Biochemist: The target is an HNH endonuclease, or possibly one domain of it, with this sequence: MKLTPKQRTLLRMKFGGCCAYCGCELPEKGWHADHVEALLRKPGGGAFNCSAESLDNLFPACAPCNLMKSAYELEVFRRQVSLQVERARKSSVNIRTAERFGLIEVIDKPVVFWFETYKDGMRCTG

The starting binder is an antibody Fv: VH: DVQLQESGPSLVKPSQTLSLTCSVTGDLEGVPSPSWIRKFPGNRLEYMGYVDYSGRTYYNPSLKSRISITRDTSKNQYYLDLNSVTTEDTATYYCANGTLEYWGQGTLVTVSA VL: DIVLTQSPATLSVTPGNSVSLSCRASQSIRRNLHWYQQKSHESPRLLIKAAQVRDSGIPSRFSGSGSGTDFTLSINSVETEDFGMYFCQQYSTKLKTFGGGTKLEIK

The two are predicted to dock like this:
Amino acid sequence: MKLTPKQRTLLRMKFGGCCAYCGCELPEKGWHADHVEALLRKPGGGAFNCSAESLDNLFPACAPCNLMKSAYELEVFRRQVSLQVERARKSSVNIRTAERFGLIEVIDKPVVFWFETYKDGMRCTG
Amino acid sequence: DVQLQESGPSLVKPSQTLSLTCSVTGDLEGVPSPSWIRKFPGNRLEYMGYVDYSGRTYYNPSLKSRISITRDTSKNQYYLDLNSVTTEDTATYYCANGTLEYWGQGTLVTVSA
Amino acid sequence: DIVLTQSPATLSVTPGNSVSLSCRASQSIRRNLHWYQQKSHESPRLLIKAAQVRDSGIPSRFSGSGSGTDFTLSINSVETEDFGMYFCQQYSTKLKTFGGGTKLEIK
């Protein structure tokens, strides 16, 4: 879906100028319009689930969140985020060493997206 | 799609060690380090601790002289030992995932002579 | 330790009416708060995470609010299956702590 400049400005500010998912401040350029419900594309254009082609199904996302979410459904994306610490522990000596020496501390929290708690006037996360 | 199940004796004598097992089945990637929690008569809940993927432990400071949590990664089982129990340790014992979103059924342990 | 104080200890309500339960933290926990329901002989059931986000499958009559130190669980139009114990729990630190609970009972 191609957004007009006005639509893109409104979308960027939908959750206070912040990424819908992680809450980081969005730059003027380089952020993405993410389809919350993934579109099932037809050959030659269009979508099998056309009701998801609305502005209500678009959230502003920073490049890292957009890349990681890709075409995942929201709850699948949430699960992928929830596994990141465990995957880092398996793949990185640096993370294991930092944790072993107390240079970092993992505190288990449920994954909660910025848009799920956003209220007008909230400032983006740091 | 993850299941946690507590098991062990329901009656323990004072001064003995309370020993329980948490068995984890199903989606194991989501529960790498389950936690132990207990609920006393009178509805007070107390977080007890866990053992992580590397064998390091975190214990509630109020218990740390008496508690030991260990694991057998090949069986996906986690073990709670609470030493030198008294009647004040009578409680329902639960295991849960690290974010405490998924809880086992709980097992009542009575400490009585 | 972060102390969570729940009030009231007991709340009597006629089904169909609405209620609010309070949880206060001894220091700021931001929004790091769970609300649980626990009925007799059952394990705790997660209702609300992050102070205001309903867990999957939780009816919309349950809602949470607050941040910092003051939190509220609201039940709009209480149903007979809602009677039981309600606990808040903070996860701002490694040492998780729980409120003392509010018993919701039929009036």

Where does it sit?

Structural biologist: Against a charged surface of helices and loops, including a helical stretch from Arg79 to Arg100 and a loop carrying Lys109 and Pro110. All structures and outcomes here are computed, not measured. H: and L: mark the antibody's heavy and light chains, each numbered sequentially, and unprefixed residues belong to the target.

Biochemist: The opening round is H:Tyr53Trp. What does the tyrosine touch?

Structural biologist: From CDR-H2, it lies against Arg89, Arg96 and Glu99. The edit is predicted to be neutral, so the start remains the running best. Tryptophan keeps those neighbours and hydrogen bonds to Glu99, suggesting that either aromatic ring suits this patch.

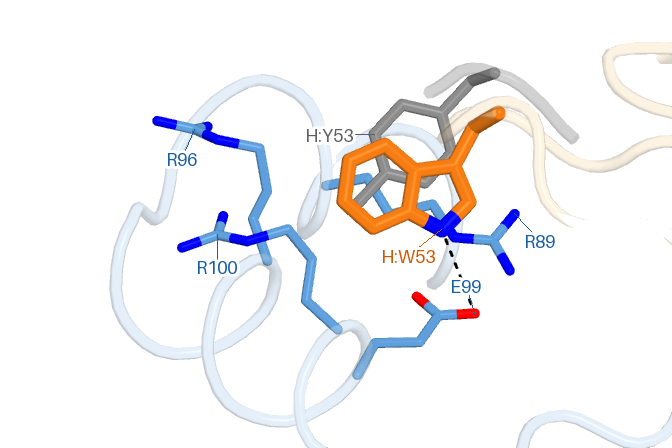
H:Tyr53Trp near Arg89, Arg96 and Glu99, with the old side chain gray, the new one orange and target residues blue. Only one of the repeated predictions is pictured each time, with dashes for its possible hydrogen bonds; a bond that most other predictions lack is treated as absent in the text.

Biochemist: What about H:Gly30Met, in CDR-H1?

Structural biologist: The glycine only grazes Arg79 and Leu83. Predicted binding is stronger, and this becomes the running best. Methionine packs against both, its flexible, nonpolar side chain probably filling space that glycine leaves empty.

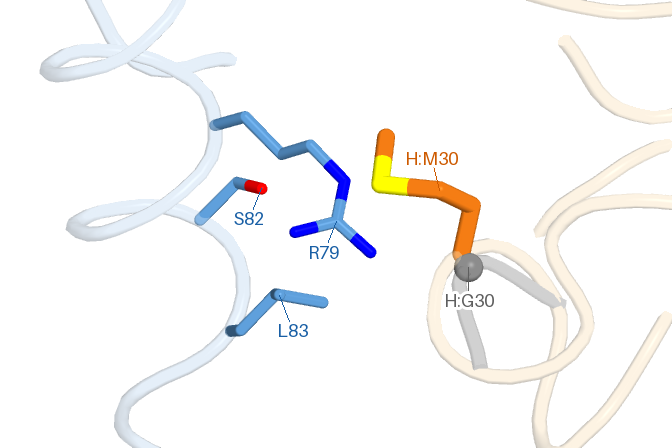
H:Gly30Met beside Arg79, Ser82 and Leu83.

Biochemist: And L:His34Arg?

Structural biologist: This CDR-L1 histidine makes marginal contact with Pro110. The variant is predicted to bind far worse and is dropped. It has no reliable pose, so I can only suggest that a long, charged side chain fits poorly beside the proline.

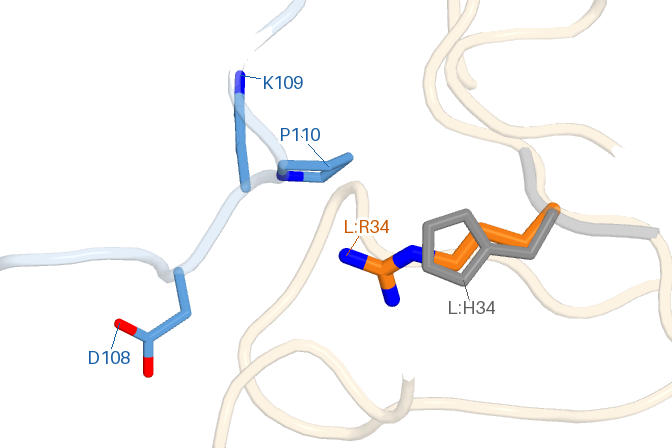
L:His34Arg laid onto the earlier design's pose, near Asp108, Lys109 and Pro110.

Biochemist: How does L:Lys49Trp/L:Tyr91Asp fare?

Structural biologist: The framework lysine rests on Pro110, near the like-charged Arg78, while the CDR-L3 tyrosine covers Lys109 and Pro110. The pair comes out far behind in the prediction, with no dependable placement. Added bulk or lost aromatic packing could be responsible, but the effects cannot be separated.

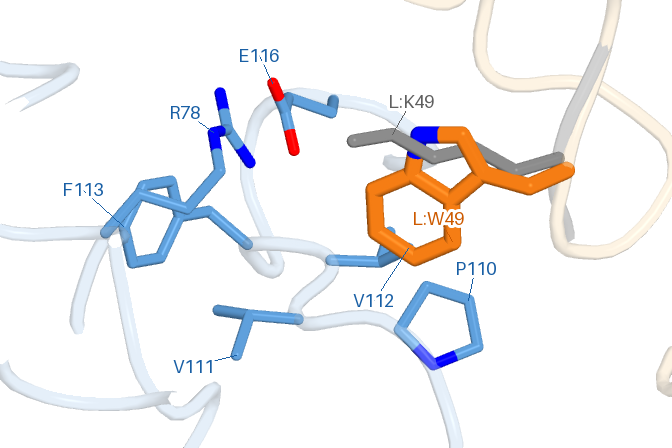
L:Lys49Trp laid onto the earlier design's pose, near Arg78, Pro110 and Val112.

Biochemist: Next comes H:Met30Tyr/H:Glu101Trp.

Structural biologist: The methionine sits on Arg79 and Leu83, and the CDR-H3 glutamate on Pro110. Predicted binding is much weaker, so both stay as they were. The complex is too uncertain to read contacts from, though either large ring might crowd the interface.

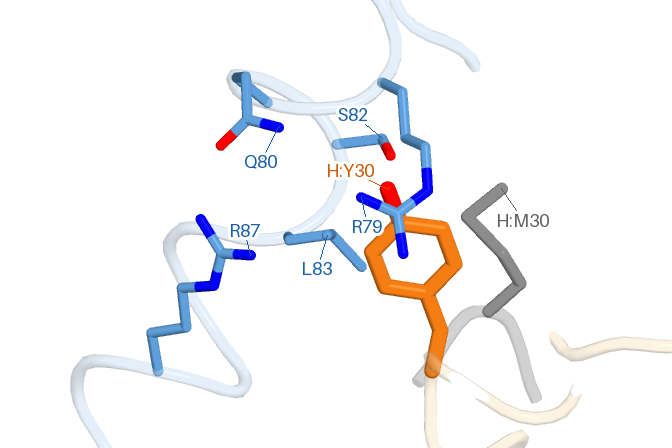
H:Met30Tyr laid onto the earlier design's pose, near Arg79, Leu83 and Arg87.

Biochemist: What happens with H:Pro32Gly?

Structural biologist: This CDR-H1 proline leans on Glu86. Predicted binding is essentially unchanged, and the running best stands. Glycine just brushes Asp108, which gains a backbone hydrogen bond with H:Ser33. However, the H:Glu29 salt bridge to Arg87 disappears, along with H:Met30 packing on Leu83 and an H:Tyr53 hydrogen bond to Glu99. A looser loop may simply trade contacts.

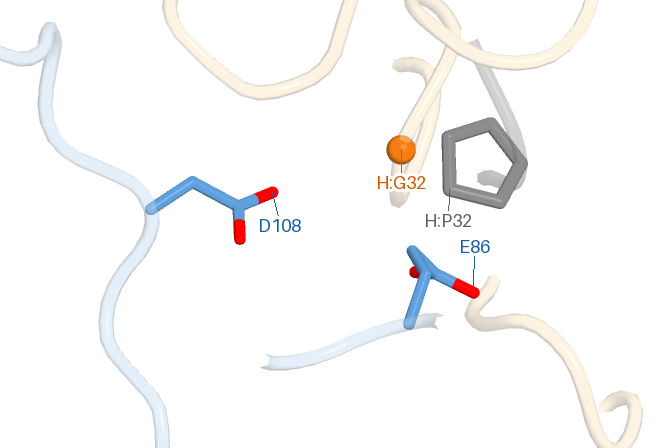
H:Pro32Gly with Glu86 and Asp108.

Biochemist: And H:Asp27Gln/L:Asn32Asp?

Structural biologist: The CDR-H1 aspartate forms a salt bridge with Arg79, and the CDR-L1 asparagine hardly reaches Lys109. Together the edits are expected to help, and both enter the running best. H:Gln27 hydrogen bonds to Arg79, while L:Asp32 packs against Lys109 and forms a salt bridge with it. H:Met30 loses its packing on Leu83, and L:Lys94 its packing on Glu105. The new charge pair plausibly contributes, but this round cannot divide the credit.

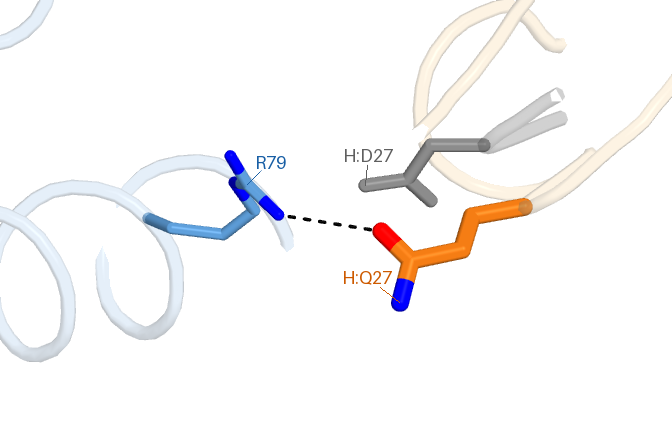
H:Asp27Gln beside Arg79.

Biochemist: From there, what does L:Asp32Glu/L:Ala50Gly do?

Structural biologist: The aspartate pairs with Lys109, and the CDR-L2 alanine touches Val112. The combination is predicted to be strongly deleterious and is discarded. Glutamate keeps the salt bridge, but glycine loses Val112, and H:Glu101 comes off Pro110. The missing methyl group is a suspect, although the longer acid could also shift the fit.

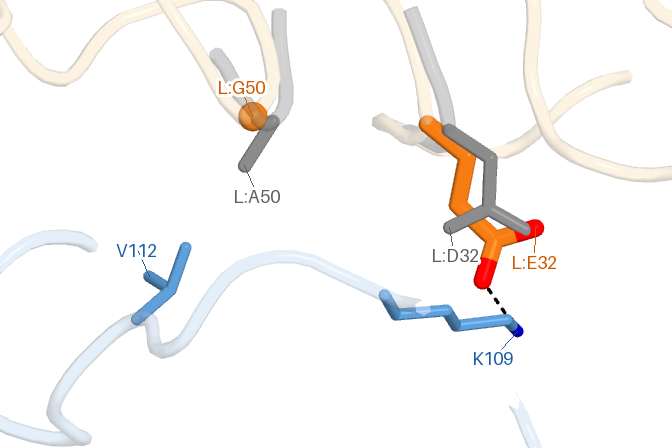
L:Asp32Glu/L:Ala50Gly with Lys109 and Val112.

Biochemist: What about H:Tyr53Arg?

Structural biologist: In the running best, the tyrosine packs against Arg89, Arg96 and Glu99 and hydrogen bonds to that glutamate. Predicted binding is weaker, so tyrosine stays. Arginine leaves this patch for a salt bridge with Glu86, close to the positive Lys90. Gains elsewhere, including an H:Arg56 salt bridge to Glu99, apparently do not compensate. Since tryptophan is tolerated, the patch seems to favor an aromatic face.

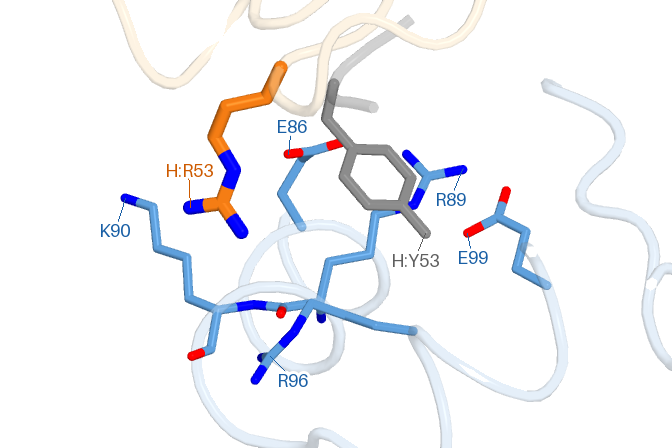
H:Tyr53Arg among Glu86, Arg89, Lys90, Arg96 and Glu99.

Biochemist: How about H:Arg56Phe/L:Lys49Phe?

Structural biologist: The CDR-H2 arginine skims Arg100, and the lysine still lies on Pro110 near Arg78. This pair is expected to hurt and is not kept. H:Phe56 also only skims Arg100, while L:Phe49 packs against Arg78, Pro110 and Val112, and H:Glu101 loses Pro110. More packing and less charge repulsion look favorable, so the contacts do not readily explain the result.

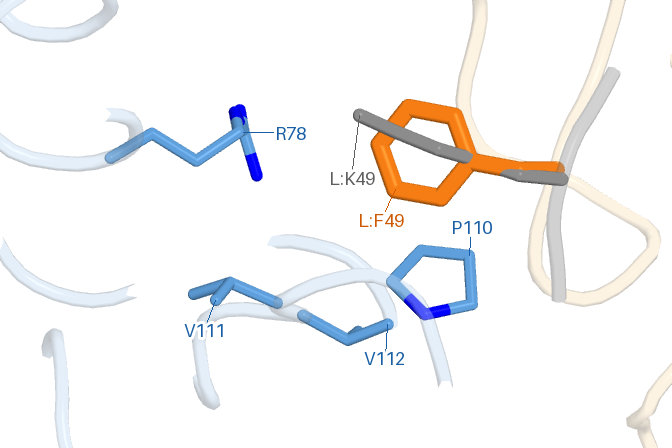
L:Lys49Phe with Arg78, Pro110 and Val112.

Biochemist: And H:Ser54Gln?

Structural biologist: This CDR-H2 serine has no consistent partner on the target. The variant comes out ahead in the prediction and becomes the running best. Glutamine hydrogen bonds to the backbone of Arg96 and lies against Arg100, probably because its longer, neutral side chain spans a gap that serine cannot. L:Arg31 also no longer sits near the like-charged Lys119.

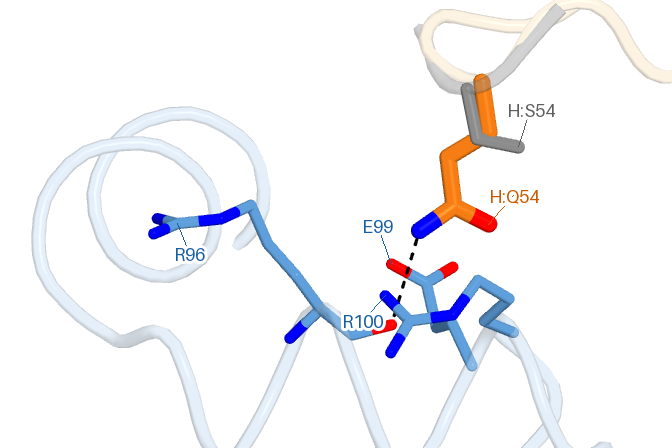
H:Ser54Gln beside Arg96, Glu99 and Arg100.

Biochemist: What comes of H:Gln27Asp/L:Arg30Thr?

Structural biologist: The glutamine now only brushes Arg79, and the CDR-L1 arginine is near the like-charged Lys109. The pair is predicted to bind about as well as the running best, which stays. Neither new residue holds a steady target contact. The edits could each matter little, or they could cancel.

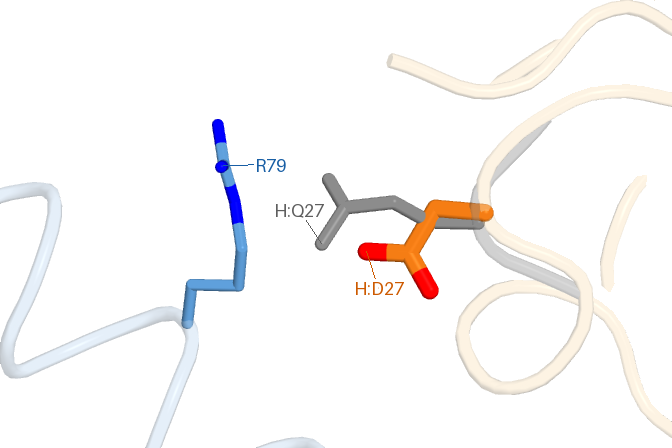
H:Gln27Asp, from the paired edit, near Arg79.

Biochemist: And H:Gln27Asp alone?

Structural biologist: It replaces the same glutamine at the edge of Arg79. The variant is predicted to bind worse, so glutamine is retained. Aspartate regains its salt bridge to Arg79, H:Glu29 pairs with Lys90 and L:Lys94 with Glu105, while L:Ser56 loses Glu75. Those contacts give no clear explanation. The comparison does suggest that L:Arg30Thr offsets a cost in the previous round, perhaps by easing repulsion with Lys109.

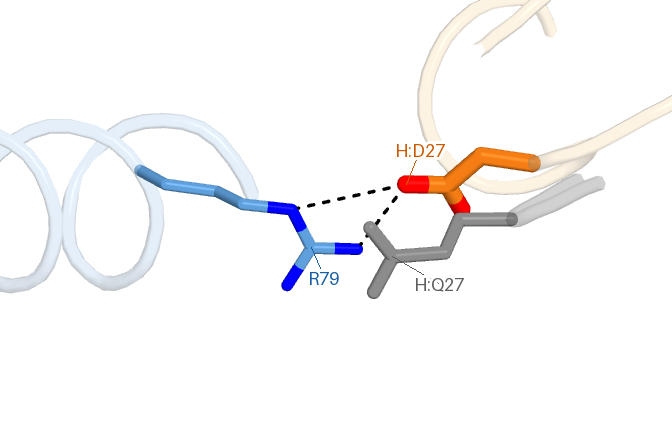
H:Gln27Asp as a single edit, near Arg79.

Biochemist: What about L:Arg30Ala/L:Val53Lys?

Structural biologist: The arginine neighbours Lys109, and the CDR-L2 valine packs against Glu116. The pair comes out far behind in the prediction and is set aside. No trustworthy pose emerges. Since threonine appears tolerable in place of L:Arg30, I suspect the lysine, though neither edit is tested alone.

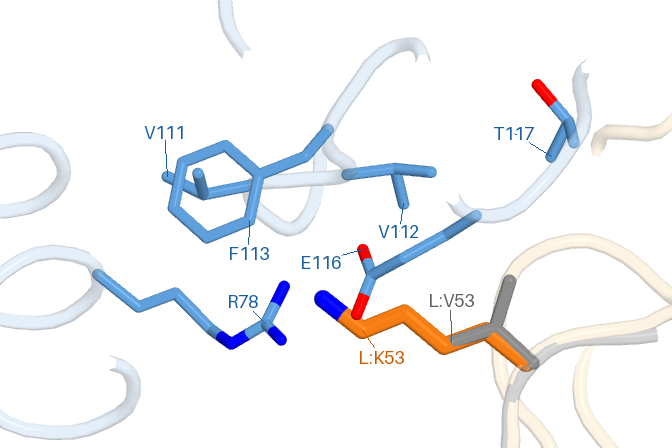
L:Val53Lys laid onto the earlier design's pose, near Arg78, Val112 and Glu116.

Biochemist: And L:Ser56Val?

Structural biologist: This CDR-L2 serine rests against Glu75. The edit is predicted to be neutral, so serine stays. Valine makes the same contact, suggesting that the hydroxyl is not essential.

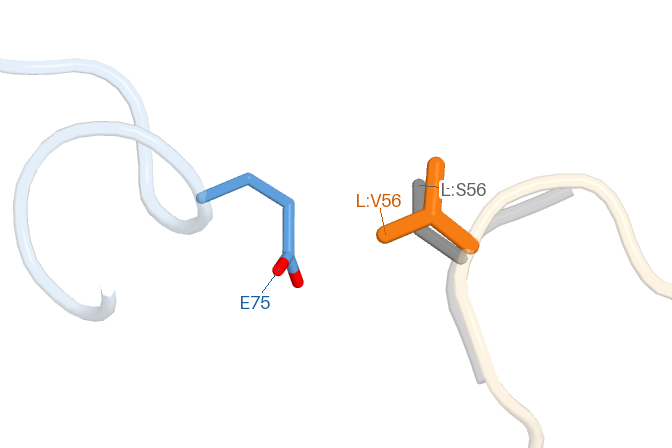
L:Ser56Val beside Glu75.

Biochemist: Which design is best overall?

Structural biologist: The one carrying H:Asp27Gln/H:Gly30Met/H:Ser54Gln/L:Asn32Asp. It is predicted to bind far better than the start, with a confidently modelled interface. Its sequence is: VH: DVQLQESGPSLVKPSQTLSLTCSVTGQLEMVPSPSWIRKFPGNRLEYMGYVDYQGRTYYNPSLKSRISITRDTSKNQYYLDLNSVTTEDTATYYCANGTLEYWGQGTLVTVSA VL: DIVLTQSPATLSVTPGNSVSLSCRASQSIRRDLHWYQQKSHESPRLLIKAAQVRDSGIPSRFSGSGSGTDFTLSINSVETEDFGMYFCQQYSTKLKTFGGGTKLEIK

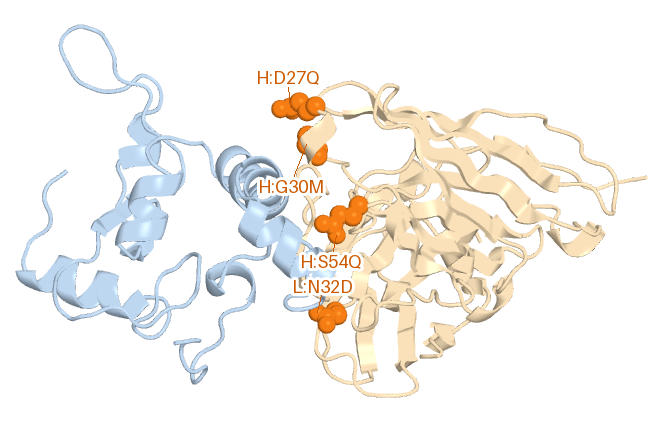
The whole final complex, with the target pale blue, the binder pale orange and side chains that differ from the start as orange spheres.

Biochemist: So what does this target want from a binder?

Structural biologist: Along the helical stretch, the predictions favor reach at positions that start with little contact: flexible H:Met30 against Arg79, and polar H:Gln54 against Arg100 and the Arg96 backbone. They favor an aromatic residue, such as H:Tyr53, over Arg89, Arg96 and Glu99, and neutral H:Gln27 over aspartate. H:Glu29 pairs with Arg87, and H:Arg56 hydrogen bonds to the backbone of Glu99 and Arg100.

At the loop, the best design places acidic L:Asp32 against Lys109 and surrounds Pro110 with H:Thr99, H:Glu101, L:Lys49 and L:Tyr91. Small, nonpolar L:Ala50 and L:Val53 meet Val112 and Glu116.

The predictions argue against arginine in place of H:Tyr53 or L:His34. Designs adding bulky rings around Pro110, removing the L:Ala50 methyl or replacing L:Val53 with lysine also fall behind, though each carries a second edit. Even on this charged surface, an extra salt bridge does not guarantee stronger predicted binding.